Scientist: The target is a HEAT repeat domain-containing protein from Pseudomonadota.

Target sequence: MHSENNDWFVRYQLKVTTFWDKVDIADERKLSYLINLFHTAIQENDEDTAELLIDVVFRLDNQSIKVAALNEFLLHDGHFSHQMITKELQDIGHPSSVAIIAKILEQDFKRFEYDASDDGVIAKWFSHALADIGTDEAFELLRKYAKSENKEVANEMRYRLRRITERNNSRNQTSNKNKTNIFKKFLSFIQKL

Starting minibinder: MTEKEKVLEKIIKLLEETGDYSSRPTVEAIIAIIKTSSLSMKEYREIKREAKQFAFEKYLEKR

Colleague: Every structure and binding outcome here is computed, not measured.

Scientist: What comes of changing binder leucine 15 to tryptophan in helix 1 and serine 38 to arginine in a loop?

Colleague: The starting design has no reliable placement on the target, so neither has assignable contacts. Computed binding stays about level. This candidate is also unplaced, and the start remains the incumbent.

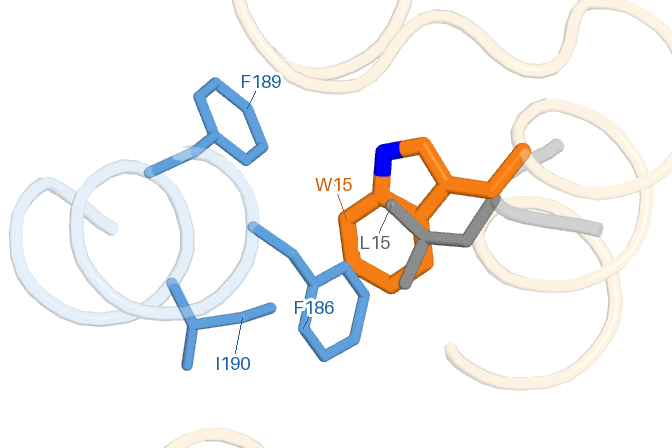
Leucine 15 to tryptophan is shown with the old binder overlaid on the new pose, the old side chain gray, the new orange, and target Phe186, Phe189 and Ile190 blue. Throughout, dashed lines are the polar contacts of just the one model drawn; the text goes by what most predictions agree on, which may be fewer bonds.

Scientist: And loop tyrosine 21 to phenylalanine, with alanine 55 to leucine in helix 3?

Colleague: Again there are no dependable partners. Predicted binding hardly changes, and the added hydrophobicity settles no pose.

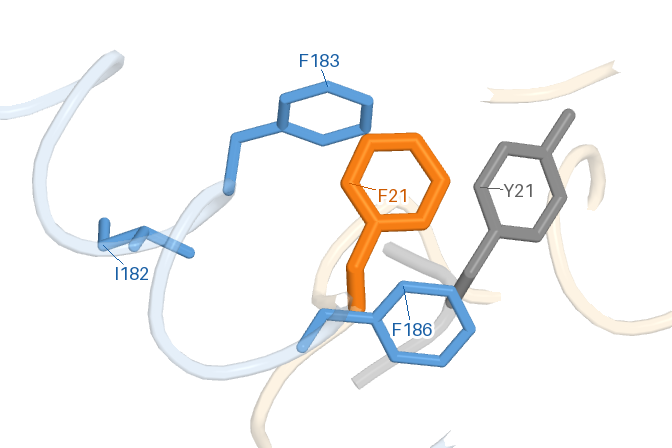
Tyrosine 21 to phenylalanine appears with target Ile182, Phe183 and Phe186.

Scientist: What about tyrosine 21 to glutamine and serine 40 to methionine?

Colleague: Neither loop residue has known contacts. The candidate is expected to bind about as before, its position still uncertain.

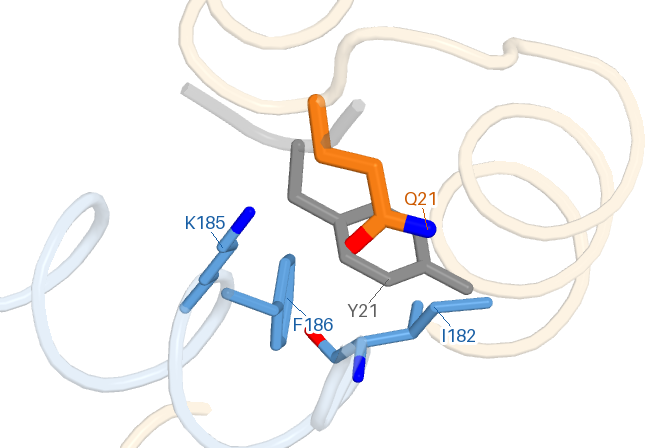
Tyrosine 21 to glutamine appears with target Ile182, Lys185 and Phe186, the old binder overlaid on the new pose.

Scientist: In helix 2, isoleucine 34 to valine and lysine 35 to isoleucine?

Colleague: Their partners are likewise undefined. Computed binding is essentially unchanged and no trustworthy pose emerges, so the start stays.

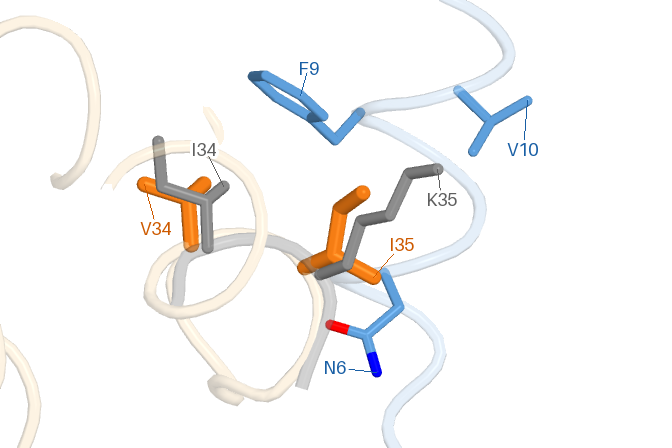
Isoleucine 34 to valine and lysine 35 to isoleucine appear with target Asn6, Phe9 and Val10.

Scientist: How about loop serine 40 to threonine and lysine 52 to phenylalanine in helix 3?

Colleague: Both begin without definite contacts. The pair is predicted to strengthen binding, giving a new incumbent with a defined pose. Thr40 only grazes target Trp8, while Phe52 nestles against target Gln83, Met84, Lys87, Leu187, Ile190 and Gln191. A ring plausibly suits this partly hydrophobic patch better than a positive charge beside Lys87, though neither substitution is tested alone.

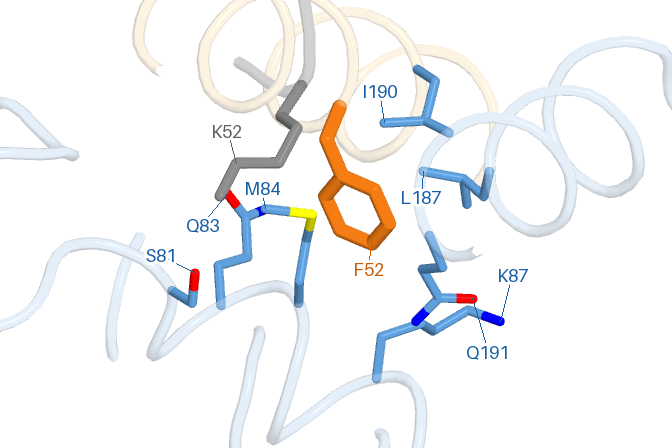
Lysine 52 to phenylalanine appears with target Gln83, Met84, Lys87, Leu187 and Ile190.

Scientist: From there, loop leucine 39 to phenylalanine and tyrosine 59 to asparagine in helix 3?

Colleague: Leu39 makes a backbone hydrogen bond to target Trp8, and Tyr59 rests on target Phe183 and Leu187. Computed binding goes down sharply, and the pose becomes unreliable. Small, polar asparagine probably cannot replace the ring's packing, although extra bulk at 39 may also matter.

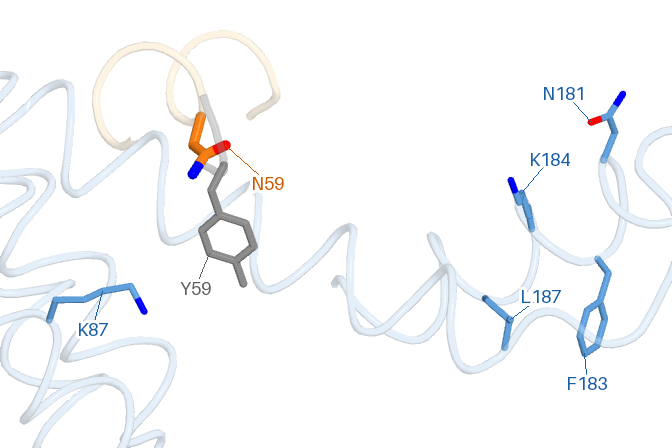
Tyrosine 59 to asparagine appears with target Lys87, Phe183 and Leu187.

Scientist: What of phenylalanine 52 to tyrosine and glutamine 53 to asparagine, both in helix 3?

Colleague: Phe52 occupies the patch around target Met84, and Gln53 hydrogen-bonds to the backbone of target Asp115. This is expected to be a weaker binder. Tyr52 keeps target Met84, Lys87 and Leu187 but loses Gln83, Ile190 and Gln191, while Asn53 still bonds to Asp115. The added hydroxyl may fit the patch poorly.

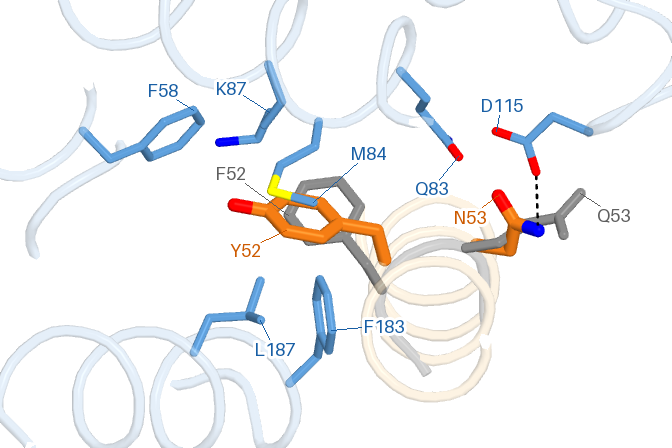
Phenylalanine 52 to tyrosine and glutamine 53 to asparagine appear with target Met84, Lys87, Asp115 and Leu187.

Scientist: On the same helix, lysine 48 to glutamate and tyrosine 59 to leucine?

Colleague: Lys48 forms a salt bridge with target Asp55 and touches Met84 and Ile190; Tyr59 lies on target Phe183 and Leu187. The pair is predicted to weaken binding greatly, leaving no credible pose. Glutamate would likely repel Asp55, and leucine may be a poor stand-in for the ring.

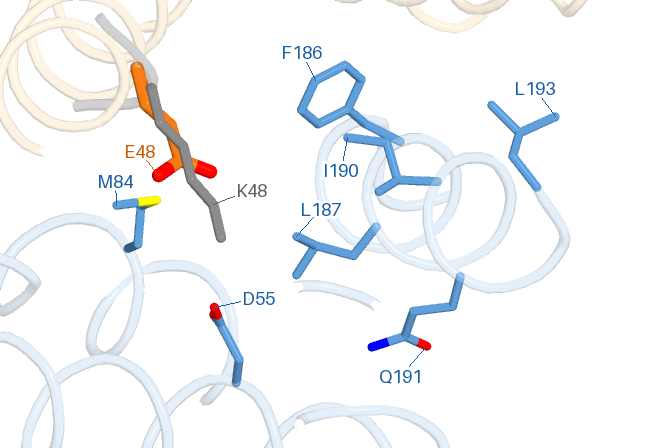
Lysine 48 to glutamate appears with target Asp55, Met84 and Ile190.

Scientist: And loop serine 37 to leucine with alanine 55 to tyrosine?

Colleague: Ser37 brushes target Asn5 and Asn6, while Ala55 sits against target Phe183, Phe186 and Leu187. Computed binding goes far down, with no settled placement. Tyrosine may be too large for alanine's space, but the loop substitution could contribute.

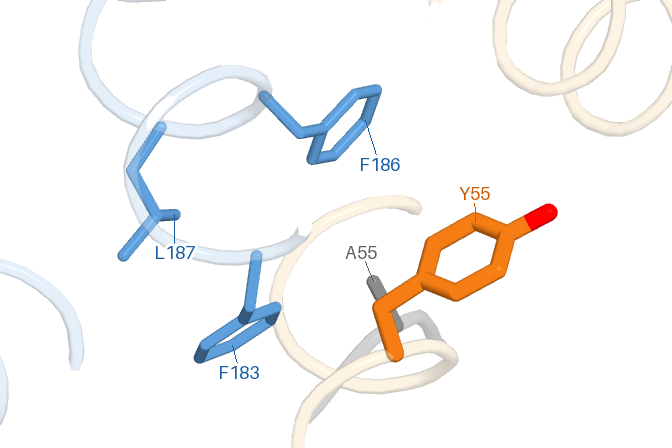
Alanine 55 to tyrosine appears with target Phe183, Phe186 and Leu187.

Scientist: What about alanine 55 to methionine and lysine 58 to asparagine, in helix 3?

Colleague: Ala55 has those same hydrophobic neighbours, and Lys58 leans on target Phe183. These substitutions are predicted to weaken binding. Met55 retains both target phenylalanines but loses Leu187, and Asn58 finds no lasting partner. Crowding at 55 would fit both replacements tried there.

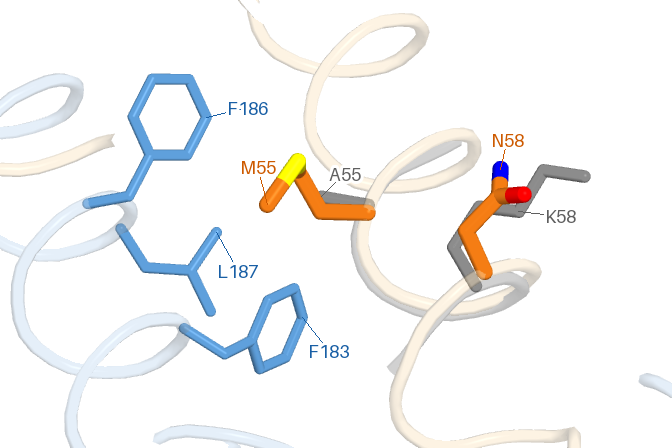
Alanine 55 to methionine and lysine 58 to asparagine appear with target Phe183, Phe186 and Leu187.

Scientist: How about lysine 35 to isoleucine with glutamine 53 to aspartate?

Colleague: Lys35 touches target Phe9, and Gln53 bonds to the backbone of target Asp115. Computed binding goes up substantially, making this the incumbent. The binder shifts: Ile35 meets target Phe9 and Val10 and makes a backbone hydrogen bond to Asn6. Binder Ser23 gains hydrogen bonds to target Glu88 and Asp91, while contacts with target Ile182, Phe186 and Phe189 are lost.

Isoleucine plausibly suits its hydrophobic neighbours, yet it brought no gain earlier alongside Val34, so context seems to matter. Asp53 sits near the like-charged Asp115, which does not explain the improvement.

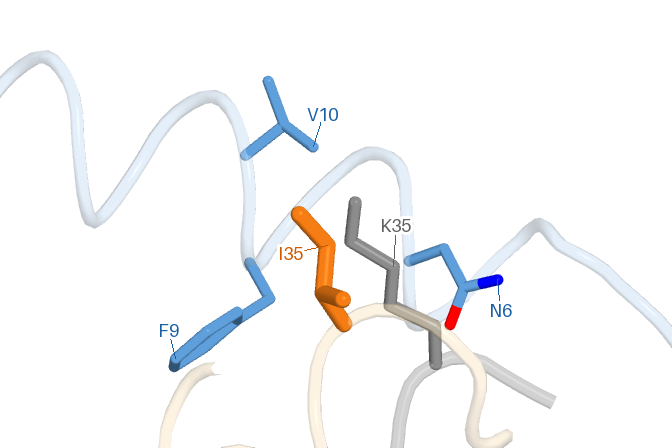
Lysine 35 to isoleucine appears with target Asn6, Phe9 and Val10.

Scientist: From there, loop threonine 40 to isoleucine and phenylalanine 56 to tyrosine in helix 3?

Colleague: Thr40 skims target Trp8, and Phe56 lies against target Lys87, Lys124, Trp125 and His128. A much weaker binder is expected. Ile40 still skims Trp8, but the pose moves, Tyr56 trades Lys124 and His128 for target Gln83 and Leu187, and binder Ser23 loses its hydrogen bonds. Perhaps the original site cannot accommodate the hydroxyl.

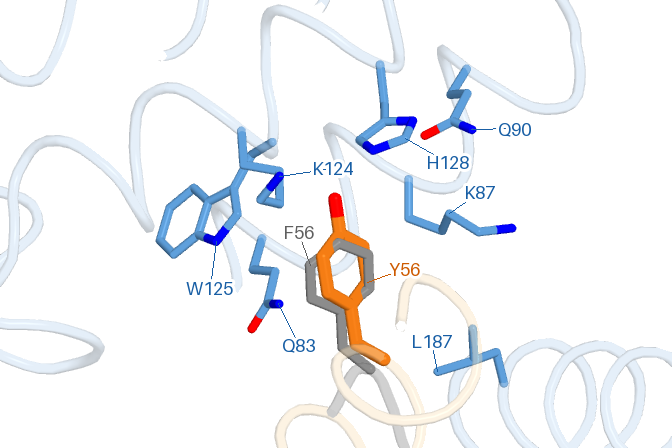
Phenylalanine 56 to tyrosine appears with target Lys87, Lys124, Trp125 and His128.

Scientist: And loop leucine 39 to glutamate with arginine 49 to lysine in helix 3?

Colleague: Leu39 has its backbone bond to target Trp8, and Arg49 lies along target Tyr114 and Asp115. Computed binding goes down steeply, and no dependable pose remains. Lysine keeps the charge, so arginine's shape may matter, or the loop may not tolerate an acid.

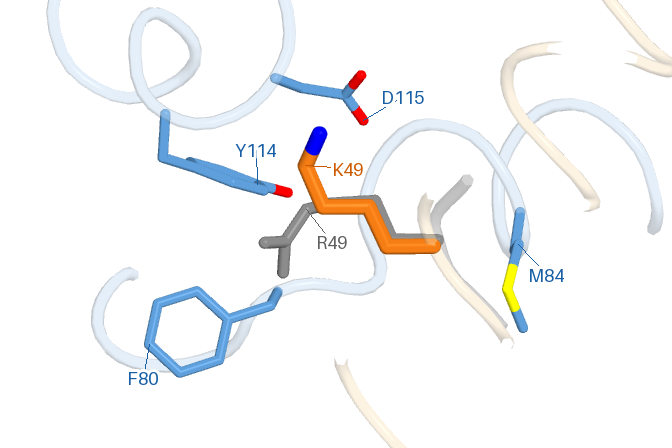
Arginine 49 to lysine appears with target Phe80, Met84, Tyr114 and Asp115.

Scientist: What of lysine 48 to histidine and, at the binder's tail, arginine 63 to methionine?

Colleague: Lys48 now forms salt bridges with target Glu51 and Asp55. Arg63 touches target His128 and makes a backbone hydrogen bond to Arg163. The pair is predicted to weaken binding considerably. In a shifted pose lacking binder Ser23's bonds, His48 meets target Met84, Ile190 and Gln191, and Met63 meets target Thr180. Mostly neutral histidine probably cannot sustain the salt bridges.

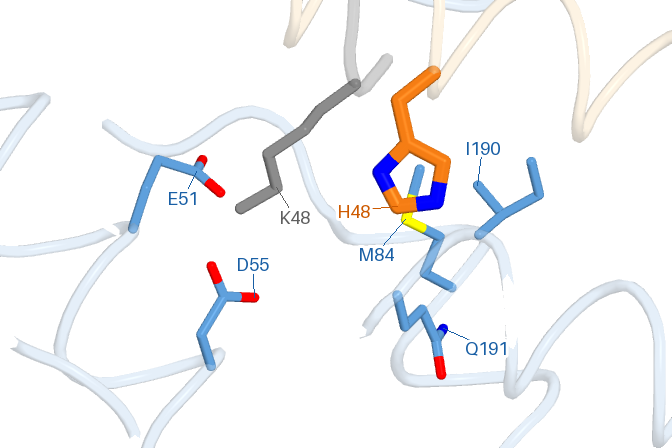
Lysine 48 to histidine appears with target Glu51, Asp55 and Met84.

Scientist: Valine 27 to tryptophan in helix 2, with loop serine 37 to asparagine?

Colleague: Val27 just reaches target Phe58, and Ser37 makes a backbone hydrogen bond to target Asn6. This is expected to be a far weaker binder. Neither replacement holds a steady contact, the pose changes, and binder Ser23's bonds disappear. Tryptophan's bulk or an altered loop might displace the binder.

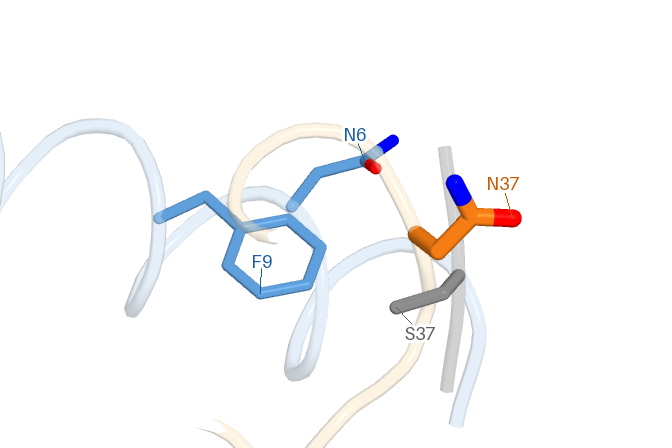
Serine 37 to asparagine appears with target Asn6 and Phe9.

Scientist: And serine 37 to glutamine with arginine 49 to aspartate?

Colleague: Ser37 bonds to target Asn6, and Arg49 contacts target Tyr114 and Asp115. Computed binding goes down a long way. Gln37 keeps the backbone bond, but Asp49 puts another negative charge beside Asp115, suggesting repulsion. Binder Met41 and Lys48 also lose their packing against target Glu51.

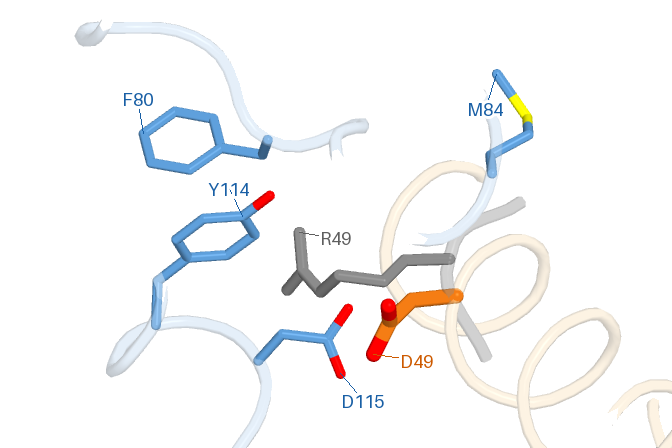
Arginine 49 to aspartate appears with target Phe80, Met84, Tyr114 and Asp115.

Scientist: Which candidate is best overall?

Colleague: The one carrying lysine 35 to isoleucine, serine 40 to threonine, lysine 52 to phenylalanine and glutamine 53 to aspartate. It is expected to be a far stronger binder than the start, with a confidently modelled interface.

Its sequence: MTEKEKVLEKIIKLLEETGDYSSRPTVEAIIAIIITSSLTMKEYREIKREAFDFAFEKYLEKR

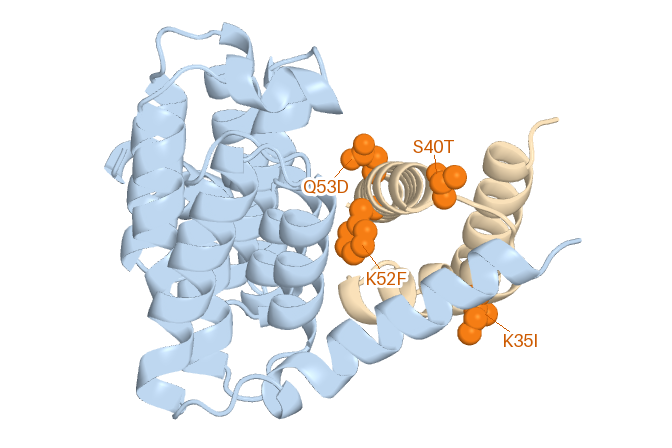
The final complex shows the target in pale blue and the binder in pale orange, with side chains that differ from the start as orange spheres.

Scientist: So what does this target want?

Colleague: The predictions favor hydrophobic binder residues at 31, 34 and 35 around target Phe9, with Met41 and Tyr44 against target Trp8 and Tyr12. They favor phenylalanine at 52 on target Met84 and at 56 by target Trp125, positive charges at 45 and 48 facing target Glu47, Asp48, Glu51 and Asp55, and arginine at 49 beside target Asp115. Hydrogen bonds complete the interface: binder Ser23 to target Glu88 and Asp91, binder Tyr59 to target Gln90 and His128, and the backbone at 37 and 39 to target Asn6 and Trp8.

They disfavor acids at binder positions 48 and 49, tyrosine at 52 or 56, larger residues at 37 and, in the earlier pose, bulk at 55 or losing the ring at 59. Every substitution comes paired with another, so each preference remains an inference.